# A nanobody against an enamine/imine deaminase

The target is an enamine/imine deaminase, an enzyme that clears reactive intermediates of amino acid metabolism. The binding site spans a helix, the loop that follows it, and stretches near both ends of the chain.

Target sequence: MSQSNIQYPQDENTPTSHLPFSPCAVVGNLVFVSGQASVDASGKIIGDSFEGEFRRSIENLRAVLKTAGCDLQNIVQTRNYVRDDADLAEYNKLYAEYFQNPLPTRTTITNCLPSTIRYEVECIAVLPEAD

Starting nanobody: QVKLEESGGGSVQAGGSLRLSCAASGHTGDALVMGWFRQVPGKEREGVARIVTRSGVTWYADSVRDRFTISQDNAKNTVYLQMNSLKLEDTAIYYCTLILSNPRGRFSNKRVWGQGTQVTVSS

Co-folded model of the target and the binder:
Amino acid sequence: MSQSNIQYPQDENTPTSHLPFSPCAVVGNLVFVSGQASVDASGKIIGDSFEGEFRRSIENLRAVLKTAGCDLQNIVQTRNYVRDDADLAEYNKLYAEYFQNPLPTRTTITNCLPSTIRYEVECIAVLPEAD
Amino acid sequence: QVKLEESGGGSVQAGGSLRLSCAASGHTGDALVMGWFRQVPGKEREGVARIVTRSGVTWYADSVRDRFTISQDNAKNTVYLQMNSLKLEDTAIYYCTLILSNPRGRFSNKRVWGQGTQVTVSS
Repeated sequence: MSQSNIQYPQDENTPTSHLPFSPCAVVGNLVFVSGQASVDASGKIIGDSFEGEFRRSIENLRAVLKTAGCDLQNIVQTRNYVRDDADLAEYNKLYAEYFQNPLPTRTTITNCLPSTIRYEVECIAVLPEAD
Repeated sequence: QVKLEESGGGSVQAGGSLRLSCAASGHTGDALVMGWFRQVPGKEREGVARIVTRSGVTWYADSVRDRFTISQDNAKNTVYLQMNSLKLEDTAIYYCTLILSNPRGRFSNKRVWGQGTQVTVSS
């Protein structure tokens, strides 16, 4: 059984996947969330404009965070994957709608996704109980 | 605004049981975590148990693990704390707490506290 403060929360409302990973892990008060992309509840890729895929990926990120008991305001770091350099301006505009001061730390990597996905995001968050 | 109402406190002999309830009312749609803290007068509040409302994942303080059980009824926006095998050191004021997601509030969670309910364990 588990030896420490490590949990792997999930529920039926987060997208499922046949691939070998957990949606998130909670270690003490730290939450590590796997990359979230534009998928529906069954894990099927839903292609869209960059904006459509960005917003769907963020809502999937929120769904996973909520299984751990937190939400976007608890994020301290994001790591972002943007398929096409041409989308960077739109990415920054949309990102600013969801993240406000004080901003999380951030990494952005381009040209690193398969042709079927325009955007993916992972994060580290801190549980609100550590108040 | 959100309000929490605790009930179920009282006096019990050591080894006995009590069940606390906490009902949330108002704008509870973004509840993240509900739980219980307790406070002995003159000491700091300490966490007792909590439950993630969406996933049902629970946490317990070491001092109450295996004696206390937190559960929820999301249809009633209510959480319960079943306290078994009560000890003298469990005597305290028990406070329900709720953490809301605050997507409009920048970078903090809203925490709501109940008024507290007294639990007294006697020998």

Every structure and change in binding here comes from a computational model, not from measurement. Numbering runs sequentially along each chain, without an antibody scheme. Substitutions are always in the nanobody, and the partners they touch belong to the target. Each mutant is compared with the baseline, the best design so far.

## CDR2 and the target helix

What does Arg54Trp do? Arg54 forms a salt bridge with target Asp11 and lies against Ala63 and the like-charged Lys66.

Result: The mutant ranks lower. Tryptophan rests on Asn13, Lys66 and Thr67, but this apparently cannot repay the lost salt bridge.

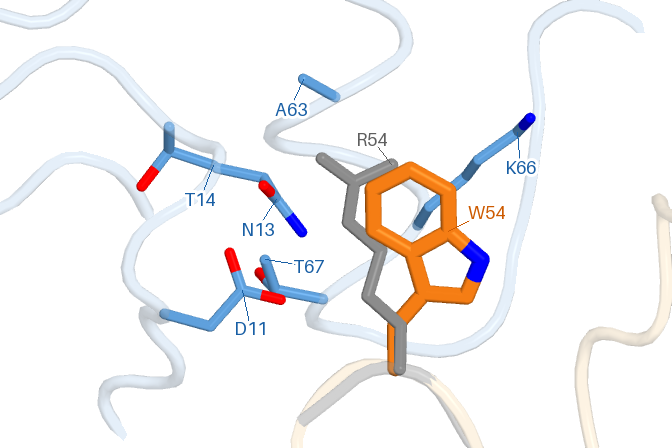
Arg54Trp near target Asp11, Asn13 and Lys66, with the old side chain gray, the new one orange and target residues blue. Only one of the repeated predictions is pictured each time, with dashes for its possible hydrogen bonds; some don't hold up in repeat predictions, and the text doesn't count them.

## The target's tail and the Gln73 loop

How does Val33Ile + Trp59Phe + Phe107Gly + Arg111Ile fare? Val33 touches target Gly69, and Trp59 has no steady partner. Phe107 grazes Gln73, while Arg111 brushes Glu129 and Asp131.

Result: It ranks higher and becomes the baseline. Ile33 adds Pro128, Phe59 meets Val26 and Leu127, and Ile111 covers Ala130, while Gly107 stays peripheral. Better nonpolar packing around the target's tail probably helps, though no substitution can be credited alone.

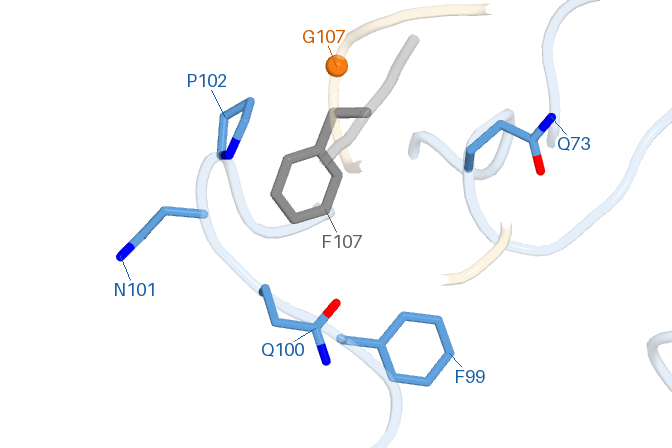
Phe107Gly near target Gln73 and Pro102.

Does Gly105Ser matter, given that Gly105 only skims target Gln73?

Result: It is predicted to be tolerated, with no clear gain, so the baseline stays. Serine remains marginal, suggesting room for a small side chain.

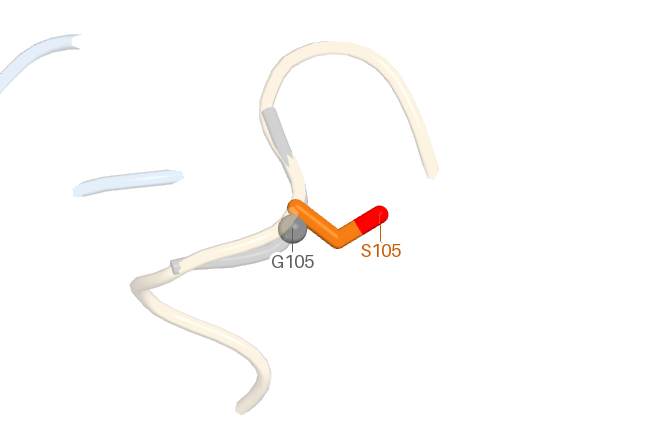
Gly105Ser, with no target residue close enough to draw.

What follows from Leu32Arg + Ser55Asn + Phe59Val + Pro103Tyr? Leu32 covers target Gly69 and Cys70, and Ser55 hydrogen-bonds to the Thr67 backbone. Phe59 touches Val26 and Leu127, and Pro103 touches Leu72.

Result: The mutant ranks far lower, and the model cannot place it reliably. Disturbing several close contacts together may be responsible.

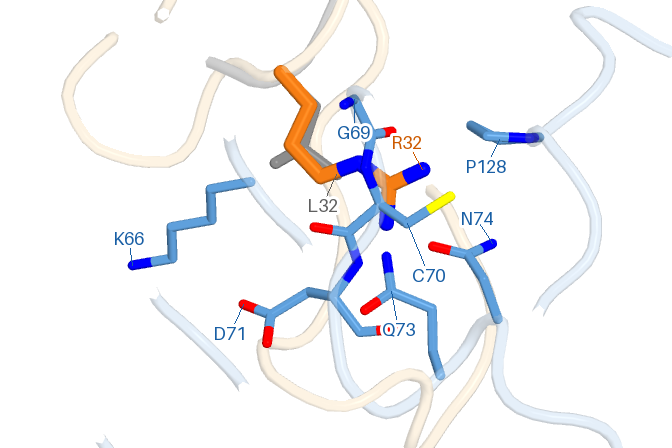
Leu32Arg, laid onto the earlier pose, near target Gly69 and Cys70.

And Leu32Ser + Ser55Met + Leu100Ser + Ser101Leu? Leu32 and Ser55 sit as before. The Leu100 backbone hydrogen-bonds to target Gln73, and Ser101 to Asp71.

Result: The combination is predicted to be severely damaging, leaving no dependable binding arrangement. Removing both serine hydroxyls and Leu32's nonpolar bulk is a plausible cause.

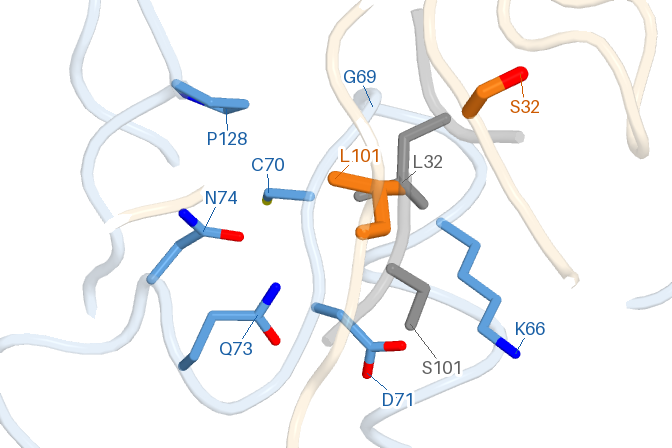
Ser101Leu and Leu32Ser near target Gly69, Cys70 and Asp71.

Where does Ser101Ile + Asn102Asp + Gly105Tyr + Gly107Gln lead? Ser101 bonds to target Asp71 and the Asn102 backbone to Gln73, while both glycines make only glancing contact.

Result: It is predicted to bind much more weakly. Ile101 touches Asp71 without a hydrogen bond, Asp102 and Tyr105 lack steady partners, and Gln107 meets target Pro102. The lost polar bonds probably contribute.

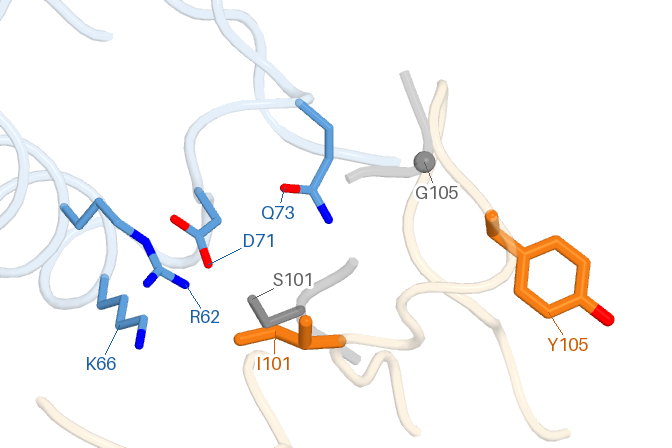
Ser101Ile and Gly105Tyr near target Asp71 and Gln73.

## CDR3 along the edge of the site

What about Met34Gly + Arg106Asn? Met34 has no steady partner. Arg106 bonds to the target's Gln73 backbone and lies against Gln100 and Asn101.

Result: The pair is predicted to be advantageous and is carried forward. Gly34 makes no steady contact and Asn106 only light ones. Elsewhere, Ser101 gains a hydrogen bond to target Gln73, Phe37 reaches Asp131 and Ile99 reaches Glu129, though Arg50 loses its bond to Pro128. The benefit may be indirect, through a reseated nanobody.

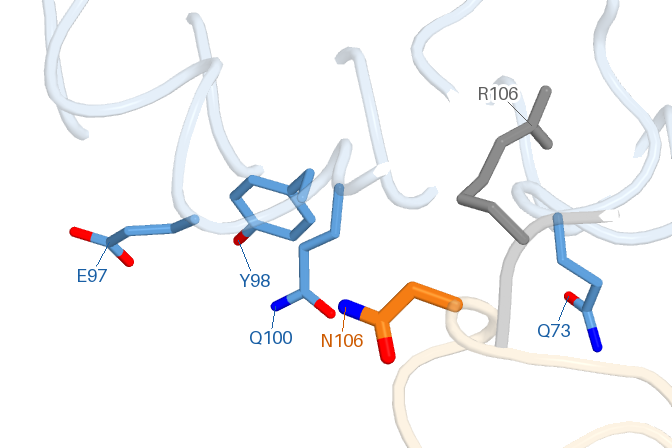
Arg106Asn, with the old binder laid onto the new pose, near target Gln73, Glu97, Tyr98 and Gln100.

What happens with Arg104Gln? Arg104 brushes target Arg62, Leu72 and Glu97.

Result: The ranking is essentially unchanged, and Arg104 stays. Glutamine still grazes Arg62 and Leu72, so the charge seems to matter little.

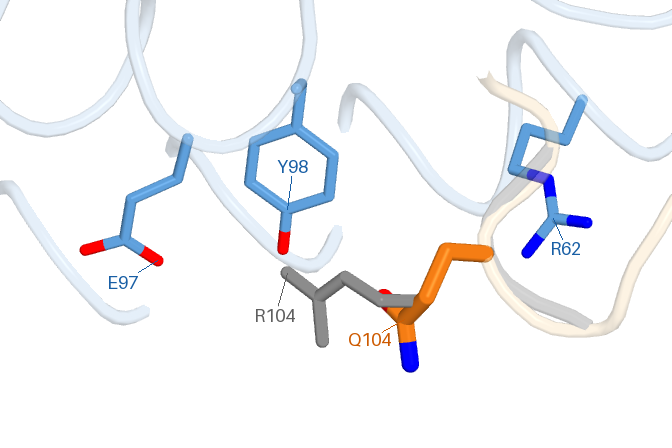
Arg104Gln near target Arg62 and Glu97.

## CDR2 and CDR3 together

How does Arg54Asp + Phe59Leu + Ser101Arg + Arg104Leu compare? Arg54 pairs with target Asp11, Phe59 covers Val26 and Leu127, Ser101 bonds to Asp71 and Gln73, and Arg104 is peripheral.

Result: It ranks far lower, with no trustworthy modelled complex. Aspartate could repel Asp11, and arginine could crowd the serine's site, but these effects cannot be separated.

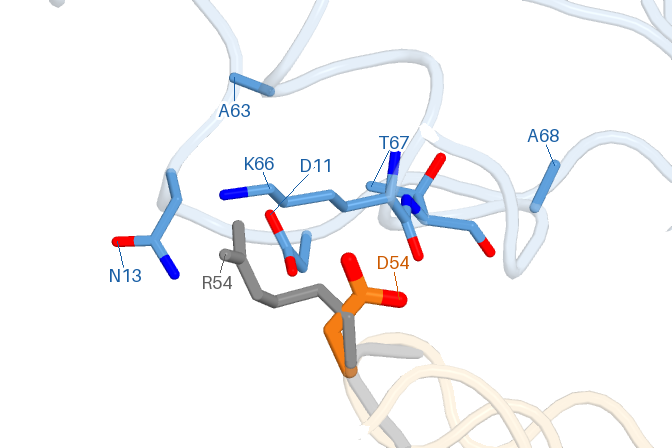
Arg54Asp, laid onto the earlier pose, near target Asp11 and Lys66.

What comes of Thr58Arg + Arg104Leu + Gly105Met + Gly107Val? Thr58 skims target Gln7, and Arg104 and Gly107 touch only lightly. Gly105 makes backbone-to-backbone hydrogen bonds with Leu72 and Gln73.

Result: Predicted binding is much weaker. The Arg58 backbone bonds to Gln7, but the other new residues find no steady partners, and Pro103 loses its bond to target Arg62. Bulkier replacements for the glycines may reshape the loop.

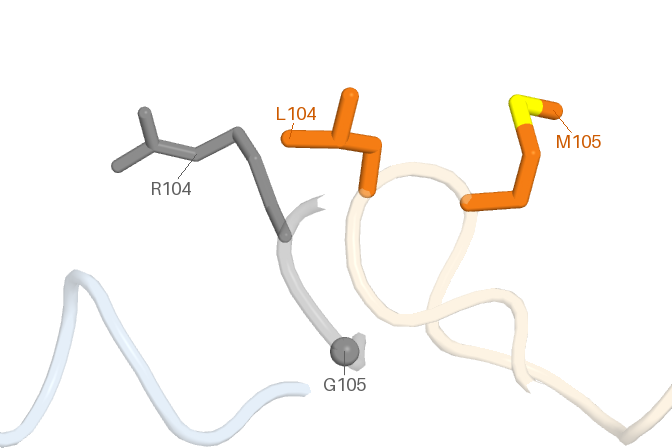
Gly105Met and Arg104Leu, with the old binder laid onto the new pose and no target residue close enough to draw.

## CDR3 beside target Arg62

What is the effect of Pro103Glu, where the proline's backbone hydrogen-bonds to target Arg62?

Result: The mutant is predicted to bind more tightly and becomes the baseline. Glu103 keeps that bond, while Gly105 loses its bond to Leu72. The contacts do not explain the gain. A negative charge near Arg62 may help, although no salt bridge appears.

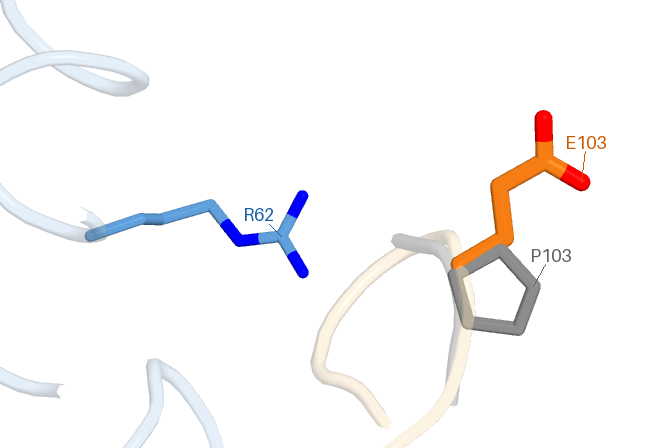
Pro103Glu beside target Arg62.

## Contacts around the helix and its loop

What does Arg54Gly + Asn106Lys change? Arg54 pairs with target Asp11 and bonds to the Ala63 backbone, while Asn106 brushes Gln73 and Gln100.

Result: It ranks lower. Lys106 bonds to the Glu97 backbone and touches Tyr98 and Gln100, but Gly54 hardly reaches Asp11. As with tryptophan, the missing salt bridge is the likely cost.

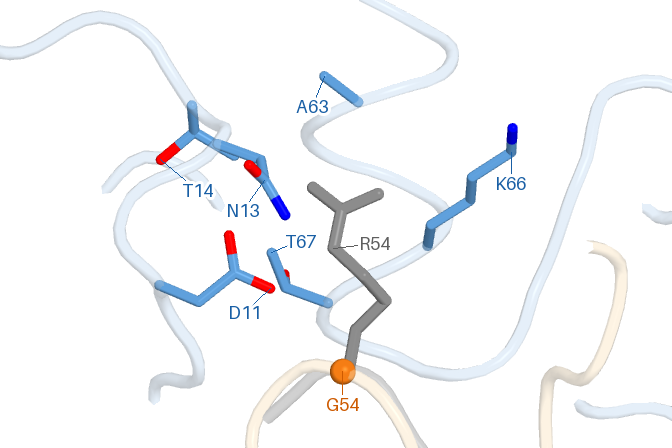
Arg54Gly near target Asp11, Ala63 and Lys66.

And Arg50Phe + Gly105Pro + Asn106Phe + Ile111Val? Arg50 grazes target Leu127 and Pro128, and Gly105 bonds to the Gln73 backbone. Asn106 is peripheral, and Ile111 covers Ala130.

Result: This set is predicted to be very damaging. Phe106 meets Leu72 and Val111 keeps Ala130, but Phe50 and Pro105 have no steady partners, and Asn102 loses its bond to target Arg62. Proline's rigid backbone, lacking an amide hydrogen, may disrupt the loop.

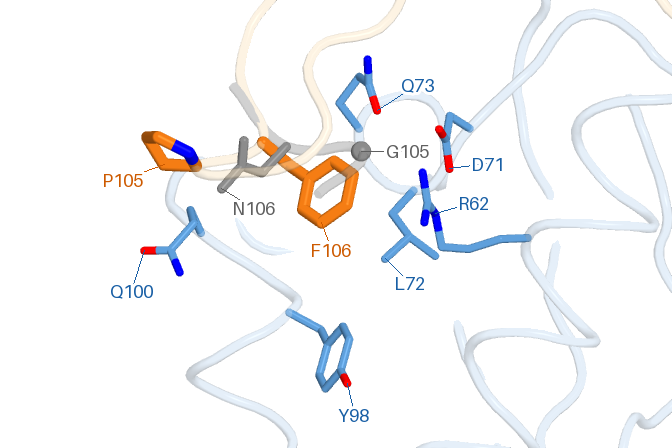
Asn106Phe and Gly105Pro near target Leu72 and Gln73.

How does Ser55Gln fare? Ser55 rests on target Thr67 and bonds to its backbone.

Result: The model predicts weaker binding. Glutamine touches Pro9, Gln10 and Thr67, but bonds to the Gln10 backbone instead, and Phe59 loses Val26. The longer side chain probably shifts CDR2.

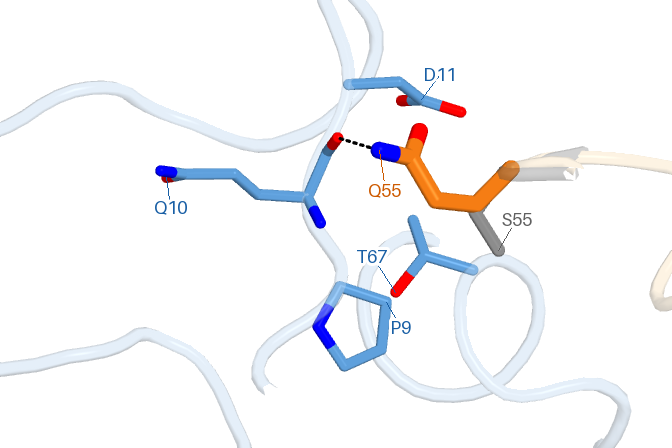
Ser55Gln near target Pro9, Gln10 and Thr67.

What does Ser101Ala do? The serine hydrogen-bonds to target Asp71 and Gln73.

Result: It ranks far lower. Alanine still touches Asp71 but forms neither bond, and new contacts elsewhere, including a salt bridge from Arg50 to target Glu129, do not compensate. Since only the hydroxyl is removed, that group appears central.

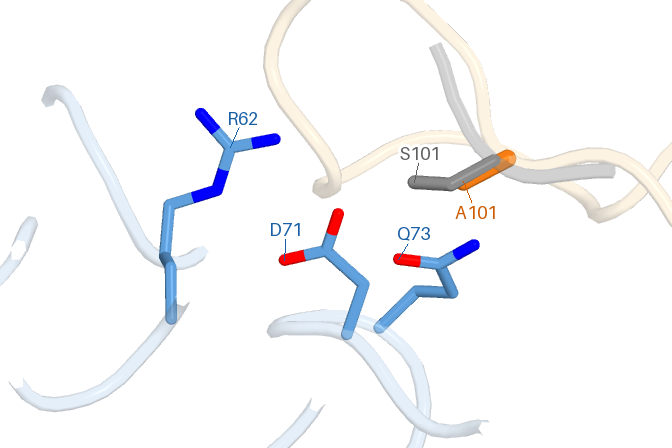
Ser101Ala near target Asp71 and Gln73.

## What this target wants

The best design carries Val33Ile + Met34Gly + Trp59Phe + Pro103Glu + Arg106Asn + Phe107Gly + Arg111Ile. It ranks far higher than the start, and its interface is predicted with confidence.

Final nanobody: QVKLEESGGGSVQAGGSLRLSCAASGHTGDALIGGWFRQVPGKEREGVARIVTRSGVTFYADSVRDRFTISQDNAKNTVYLQMNSLKLEDTAIYYCTLILSNERGNGSNKIVWGQGTQVTVSS

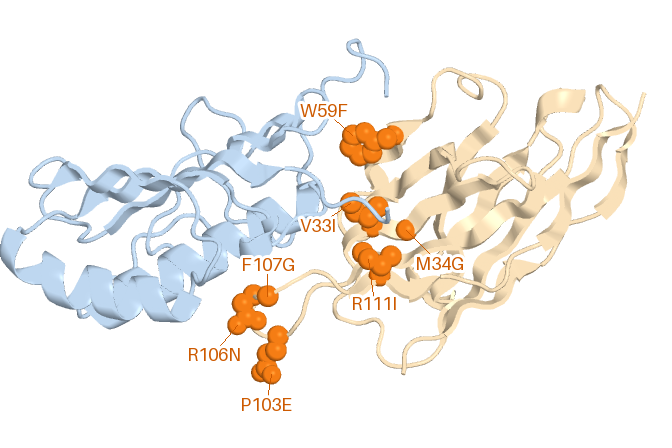
The final complex, with the target pale blue, the nanobody pale orange and side chains that differ from the start as orange spheres.

The predictions favor well-placed polar anchors on the nanobody: Ser101's hydroxyl for target Asp71 and Gln73, Arg54's positive charge for Asp11, and a short Ser55 for the Thr67 backbone. In CDR3, they prefer glutamate to proline at 103, beside target Arg62.

They also favor nonpolar cover, with Leu32 and Ile33 over target Gly69, Phe59 on Val26 and Leu127, and Ile99 and Ile111 on the tail around Ala130. None of these was tested alone.

Position 104 tolerates glutamine and 105 tolerates serine. Avoid trading the polar anchors for extra contact, and be wary of bulk or proline at 105, which appears only in poorly ranked combinations.